Scientist: The target is an SRPBCC family protein from Hoeflea: MGSRNDAPRPSLKVFVNAAPVAVFSVLSDMENRASFLSSVRRVIKVQPLPVEAGTSVREKRAIGTVFSRSFRIVEYRPPDYIAFSQRWLGLPIRLEITLRDERGGTLVTAHVASYPMAALRPIVRLIAAHWLRQWENDLSDIKRHVEPRANPAWREKLQDRQSSGPSGGSRRPSK

The starting nanobody, numbered sequentially along its chain, is: DVQLQASGGGSVQAGGSLRLSCVASQNIDDFPFMGWYRQVPGSQRERVALIAKGFTLYAGSVEGRFTISRDNAKNSIYLQMNNLKPEDSAVYYCRAQGRSGYWGQGTQVTVSS

Computed backbone of the complex, before any changes:
């Protein structure tokens, strides 16, 4: 008996006013996460490339621990599905993200898969709530990044600016 | 089944320009994503630019210098590379991603200082 959106376990929905292909492109842009996610200070390693199932990501977060974290892509089905695995307290926990085309935009649904060992499910539910709060912030950043870039006028301005120069834009402060 | 033919590579001095082309054997509307990747010997293939309907993304190292575009009538995507630097030297590959991903043959770009 499958559960729907109203299952008691933690889930998260965010509407993004851009097509699923655009949302997926940013969501799966692992190498550049620090440029659009406020939660990520820098991406240390993405391997193997190109990004597919099996790709692991190691990154340093902006707030919290001074240590890096790692996660892995376990399912990669553009443009509508991606799943991650991350170890929390030694437990490998799976987060699944579905992108559904709705009204010319995308309904993004994230949820944590049911843990196989029933005795650990209460602890995993607490971890899942924490992990989904992080994803709520990340999806808000993704929404903020993708929506202007899906605007045809913004793309035309970028093409026009290919000839501009020179503001020393490549000389941003190193981090 | 899907064939991608990349061309337009060559040698150029730093500051110069090149335009890469990739022609697909079937209608490029069938692919949600197409893009350009590059690989330096001893390194992994990295994404340089991606194009989808109404949407483009670039690697930070090429943003502002490279432009990806598509021409549906010619079943092609292009990469206009301006202000080339020696670190842009690599083999460039095009990719089409639908349910499966397909690669073109590489085209060498060499930028001399």
């Amino acid at each position: 008996m499958g559960s729907r959106n109203d299952a008691p376990r933690p889930s998260l929905k965010v509407f993004v006013n851009a097509a699923p292909v655009a949302v997926f492109s940013v969501l799966s842009d692992m190498e550049n996460r620090a440029s659009f996610l406020s939660s990520v200070r820098r991406v240390i390693k993405v391997q193997p490339l190109p990004v597919e199932a099996g790709t692991s990501v190691r990154e340093k977060r902006a707030i919290g621990t001074v240590f890096s974290r790692s996660f892995r892509i376990v399912e990669y089905r553009p443009p509508d599905y991606i799943a991650f695995s991350q170890r929390w307290l030694g437990l490998p926990i799976r987060l699944e993200i579905t992108l559904r085309d709705e009204r010319g935009g995308t309904l993004v649904t994230a949820h944590v898969a049911s843990y196989p060992m029933a005795a650990l499910r209460p602890i995993v539910r607490l971890i899942a709530a924490h992990w989904l709060r992080q994803w709520e912030n990340d999806l808000s950043d993704i929404k903020r990044h993708v929506e202007p870039r899906a605007n045809p006028a913004w793309r035309e301005k970028l093409q026009d600016r290919q000839s501009s120069g020179p503001s020393g834009g490549s000389r941003r402060p190193s981090k | 089944d899907v064939q991608l033919q990349a061309s337009g590579g060559g040698s150029v001095q730093a500051g110069g320009s090149l335009r890469l082309s990739c022609v697909a054997s079937q209608n490029i509307d069938d692919f949600p994503f197409m893009g350009w990747y590059r690989q330096v010997p001893g390194s992994q293939r990295e994404r340089v630019a991606l194009i989808a309907k109404g949407f483009t993304l670039y690697a930070g190292s090429v943003e502002g210098r490279f432009t990806i575009s598509r021409d549906n009538a010619k079943n092609s995507i292009y990469l206009q590379m301006n202000n080339l630097k020696p670190e842009d030297s690599a083999v460039y590959y095009c990719r089409a991603q639908g349910r499966s991903g397909y690669w073109g043959q590489g085209t060498q770009v060499t930028v001399s200082s």

All structures and binding effects discussed here are computed, not measured.

What does A52V/F55H/G98E do to the nanobody?

Colleague: In CDR2, A52 rests against target V21, and F55 against target A22, S25, V146, R149 and A150. G98 in CDR3 has no lasting contact. Predicted binding is far weaker, and the model cannot place the variant reliably. Polar histidine may suit that largely nonpolar patch poorly, but the three effects cannot be separated.

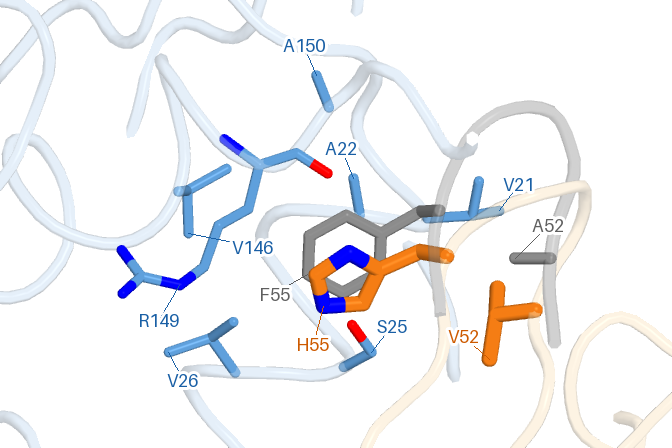
F55H and A52V near target V21, A22 and R149, with old side chains gray, new ones orange and target residues blue. The close-ups each come from a single predicted structure, whose polar contacts are dashed; the text counts only contacts that most of the models share.

Scientist: And G54M/T56D/R95H?

Colleague: G54 in CDR2 grazes target A150 and R155, neighboring T56 brushes R155, and R95 in CDR3 just reaches target P50. This ranks far worse, with no dependable binding arrangement. Such faint contacts do not explain the drop.

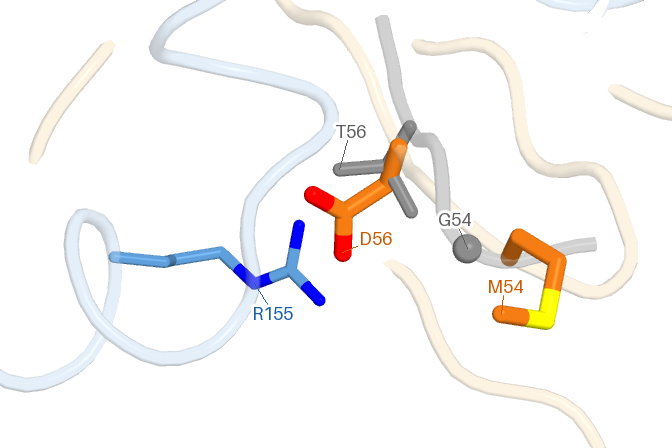
T56D and G54M near target R155.

Scientist: What about Q97G alone?

Colleague: Q97, in CDR3, makes no persistent contact. The variant is far less likely to bind, by the model, and its placement is uncertain. Glycine might loosen the loop in this sequence.

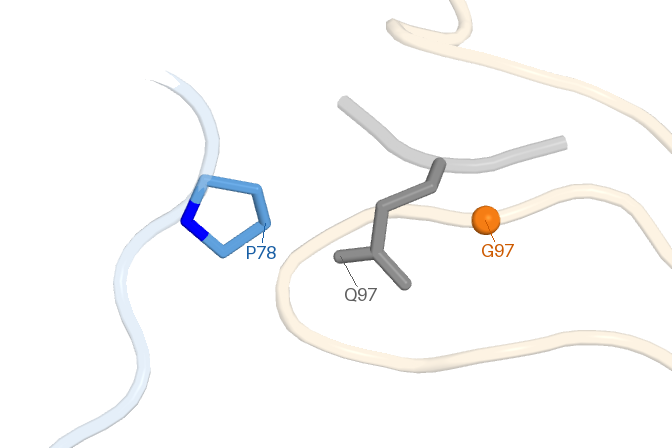
Q97G near target P78.

Scientist: How does F33H/G54E/A59Y fare?

Colleague: F33 in CDR1 lies against target V21 and P78. G54 skims target A150 and R155, and A59 in CDR2 grazes target N32. It ranks far worse, without a trustworthy pose. Histidine may match valine and proline poorly, though either other substitution could be responsible.

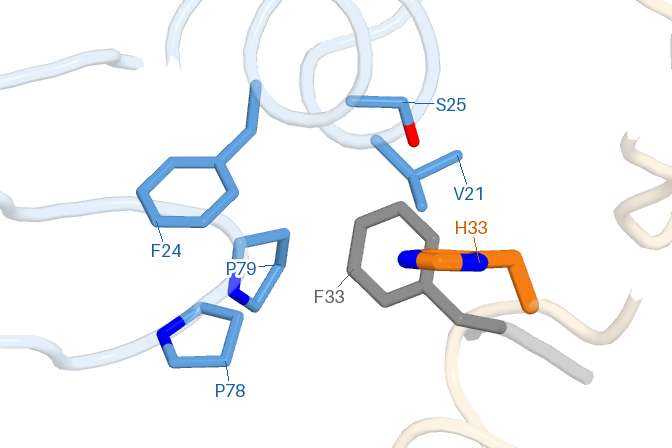
F33H near target V21 and P78.

Scientist: And Y58F?

Colleague: Y58 in CDR2 has no stable contact. Predicted binding is about the same. Phenylalanine makes none either, so the hydroxyl seems dispensable. The starting design remains the incumbent.

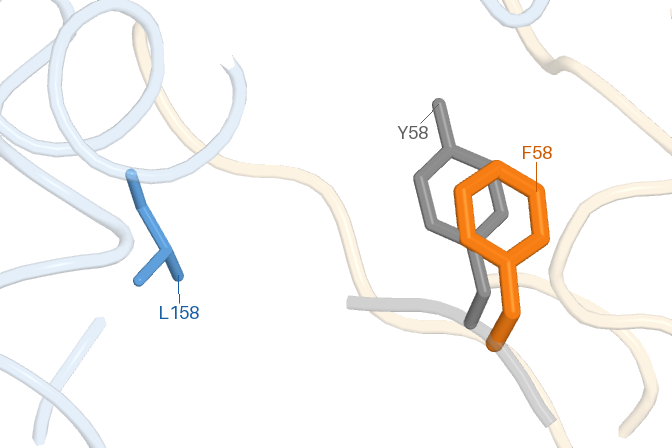
Y58F near target L158.

Scientist: What happens with G54D/T56D/R95F?

Colleague: G54 and T56 lightly touch target R155, G54 also A150, and R95 brushes target P50. The variant is expected to be a weaker binder. Of the new residues, only D56 reaches the target, grazing R149. The nanobody shifts: its L57 gains target R149 and its Q97 hydrogen-bonds to target Y76. But framework Y37 leaves target P50, and framework Q44 loses its hydrogen bonds to the backbone of target V46 and L49, which may outweigh the gains.

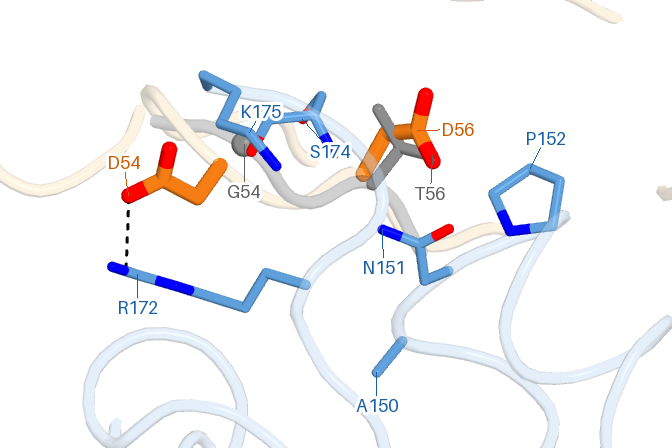
T56D and G54D near target A150, N151 and P152, with the old binder laid onto the new pose.

Scientist: What about P32A?

Colleague: P32 in CDR1 has no regular partner on the target. The ranking is essentially unchanged. Alanine brushes target V21 and P79, while binder F55 loses target V146, perhaps an even trade. It is not kept.

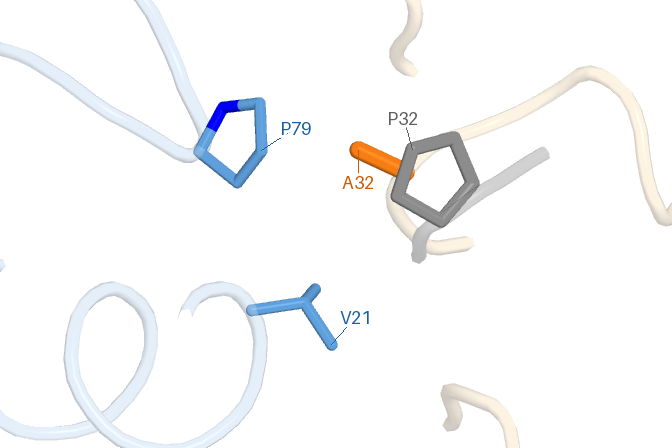
P32A near target V21 and P79.

Scientist: And F33M/G98S/G101S?

Colleague: F33 sits against target V21 and P78, while neither CDR3 glycine has a lasting contact. This ranks better and becomes the incumbent. Methionine keeps both partners, the serines make no steady contact, and binder L50 now meets target S25. A flexible nonpolar side chain may fit better, or the serines may restrain CDR3; no single substitution can take the credit.

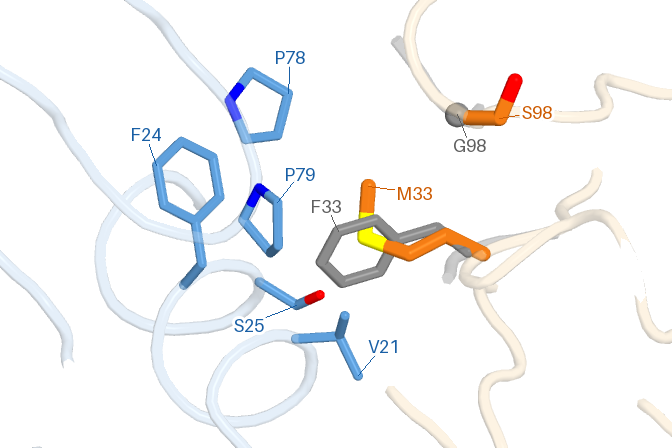
F33M and G98S near target V21, P78 and P79.

Scientist: What does F55S do to that incumbent?

Colleague: F55 now nestles against target A22, V26, R149 and A150. Predicted binding is far weaker, and no reliable pose emerges. Serine is probably too small and polar to cover this helical surface.

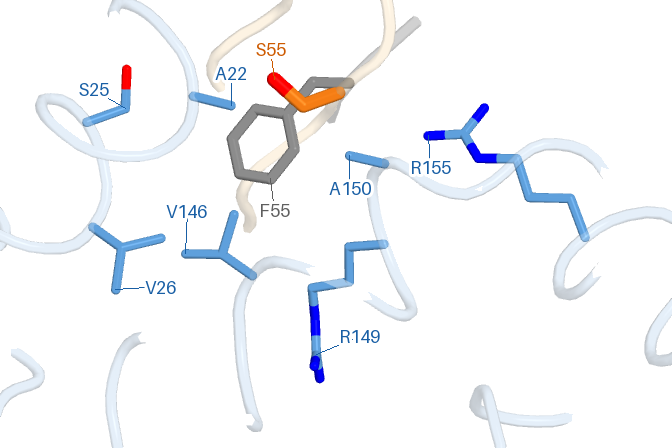
F55S near target A22, V26, R149 and A150, with the variant laid onto the earlier design's pose.

Scientist: And F55Y?

Colleague: It replaces the same ring, with the same partners. It ranks far worse. Tyrosine retains target A22 and R149 but loses V26 and A150, suggesting that the site cannot comfortably take an added hydroxyl.

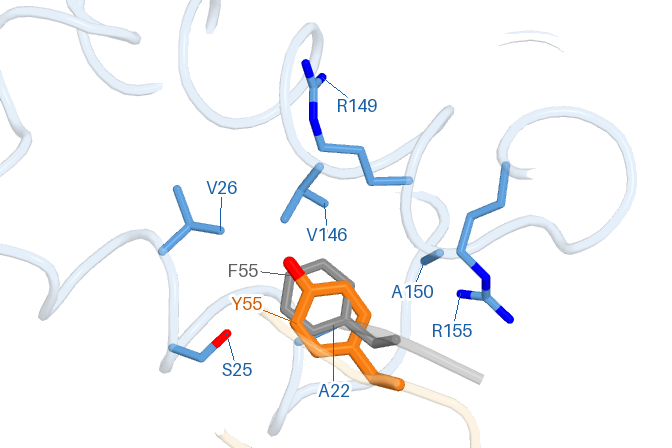
F55Y near target A22, V26, R149 and A150.

Scientist: How about A52V/F55L/R95A?

Colleague: A52 contacts target V21, F55 occupies its helical patch, and R95 grazes target P50. The variant is expected to be a far weaker binder. V52 keeps target V21, L55 keeps target A22, R149 and A150 but not V26, and A95 has no steady partner. Leucine may fill the site less well than a flat ring, though it is not tested alone.

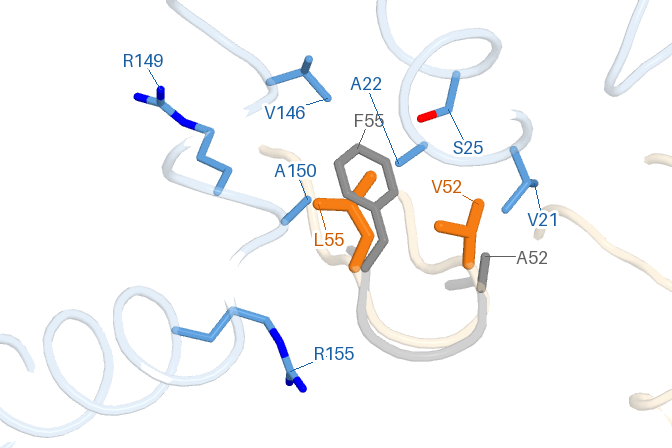
F55L and A52V near target V21, A22, R149 and A150.

Scientist: What of L50D/G54L/L57F?

Colleague: All are in CDR2. L50 leans on target S25, G54 skims target R149, A150 and R155, and L57 lies against target S25, V26 and D29. This is far less likely to bind, by the model, which finds no convincing placement. A partly buried aspartate or crowding by the larger residues could be the cause.

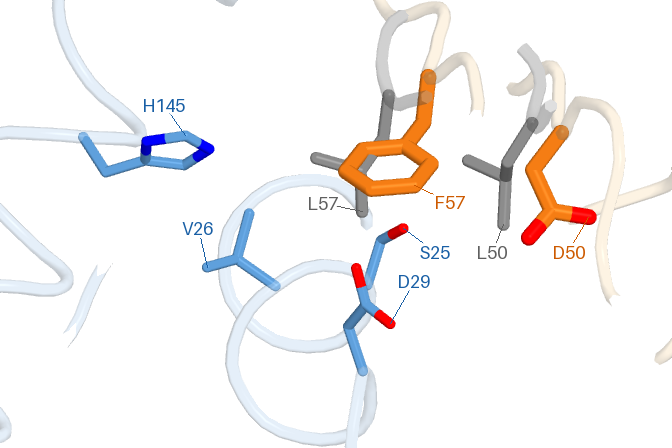
L57F and L50D near target S25, V26 and D29.

Scientist: And G54D by itself?

Colleague: G54 only brushes target R149, A150 and R155. Predicted binding is stronger, and D54 joins the incumbent. It makes no lasting contact, and binder L50 loses target S25, so the contacts do not explain the gain. The nearby arginines might favor a negative charge at a distance. Its earlier poor showing came with two other substitutions and a different background.

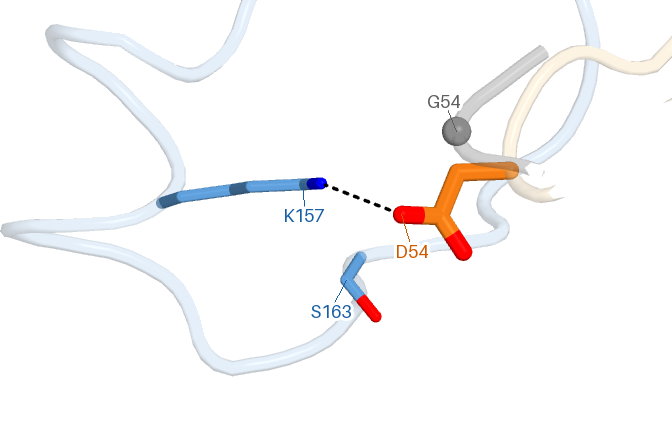
G54D near target K157 and S163.

Scientist: What does S98Q do?

Colleague: S98 lightly touches target P78. The variant ranks about level, so serine stays. Glutamine finds no steady partner, suggesting that the light touch matters little here.

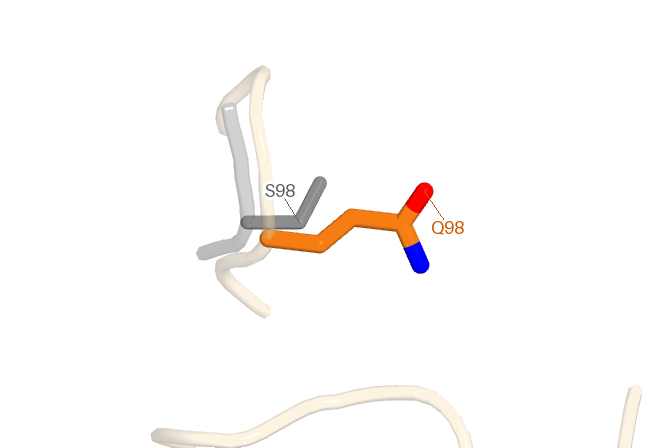
S98Q, with no target residue close enough to be drawn.

Scientist: And Q97G in this background?

Colleague: Q97 now grazes target Y76 and P78. The variant is expected to be a stronger binder and becomes the incumbent. Glycine has no persistent contact, but the pose shifts. Binder R99 hydrogen-bonds to the backbone of target P78, and framework E63 forms a salt bridge with target R149. Binder M33 trades target F24 for V21, while A52 loses target V21 and F55 loses target V26.

Glycine may let CDR3 bend to position R99. The same substitution ranked far worse in the starting design, so its value depends on the accompanying ones.

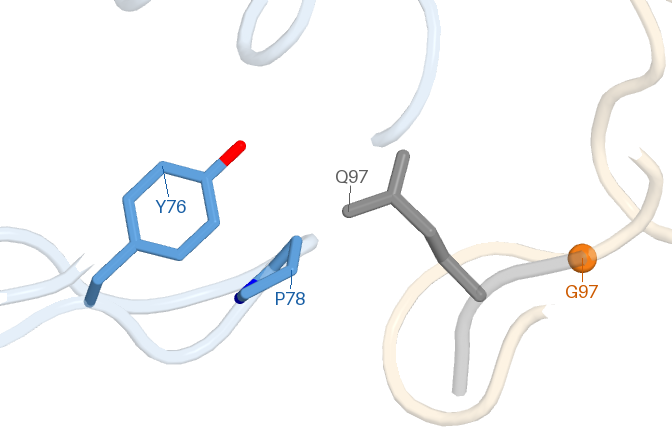
Q97G near target Y76 and P78.

Scientist: What about S98K?

Colleague: S98 skims target P78 and P79. This ranks worse. Lysine still grazes P78, but binder R99 loses both its hydrogen bond to that residue's backbone and its salt bridge with target D80. A second long, positive side chain may push the arginine out of place.

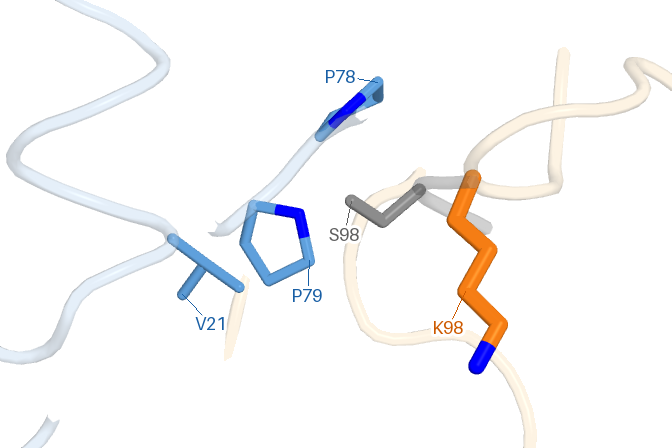
S98K near target V21, P78 and P79.

Scientist: And M33Q?

Colleague: M33 rests on target V21. Predicted binding is weaker. Glutamine only brushes target V21 and S25, and new contacts from binder L50 to target S25 and binder S98 to target P78 apparently do not compensate. A polar amide probably suits valine less well than methionine does.

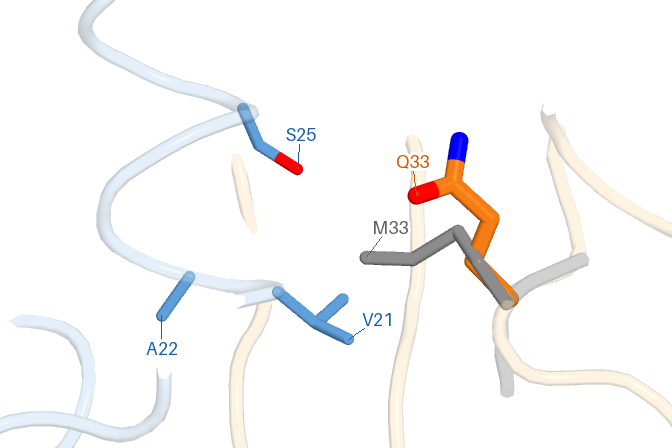
M33Q near target V21, A22 and S25.

Scientist: Which design is best overall?

Colleague: The one carrying F33M/G54D/Q97G/G98S/G101S. It ranks far better than the start, with a confidently predicted interface: DVQLQASGGGSVQAGGSLRLSCVASQNIDDFPMMGWYRQVPGSQRERVALIAKDFTLYAGSVEGRFTISRDNAKNSIYLQMNNLKPEDSAVYYCRAGSRSSYWGQGTQVTVSS

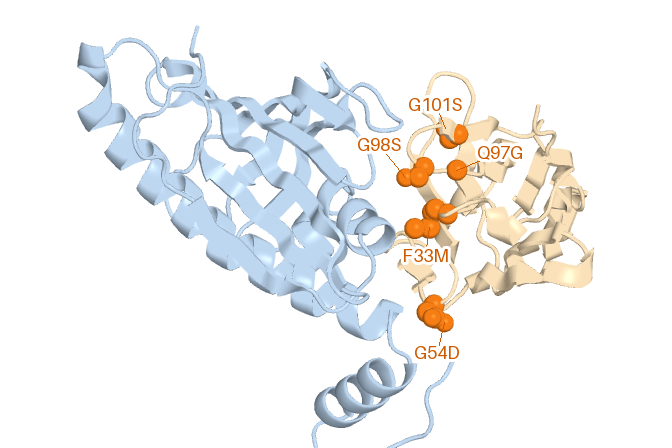
The final complex, with the target pale blue, the binder pale orange and side chains that differ from the start as orange spheres.

Scientist: So what does this target want from a binder?

Colleague: The predictions favor nonpolar cover for its helices: binder F55 against target A22, R149 and A150, binder L57 against target S25 and V26, and binder M33 against target V21.

The framework carries much of the rest. Its Y37, R45 and W103 meet target P50, and its Q44 hydrogen-bonds to the backbone of target V46 and L49. Charges pair up too: binder R47 with target D29, binder E63 with target R149, and binder R99 with target D80. These roles come from the modelled structure, since none of those framework residues or R99 was varied.

The model also favors aspartate at binder position 54 and, once the other retained substitutions are present, glycine at 97. It argues against replacing F55, even with tyrosine, putting a polar residue at 33, placing lysine at 98 beside R99, or shifting the pose in a way that costs the framework its hold on target V46, L49 and P50.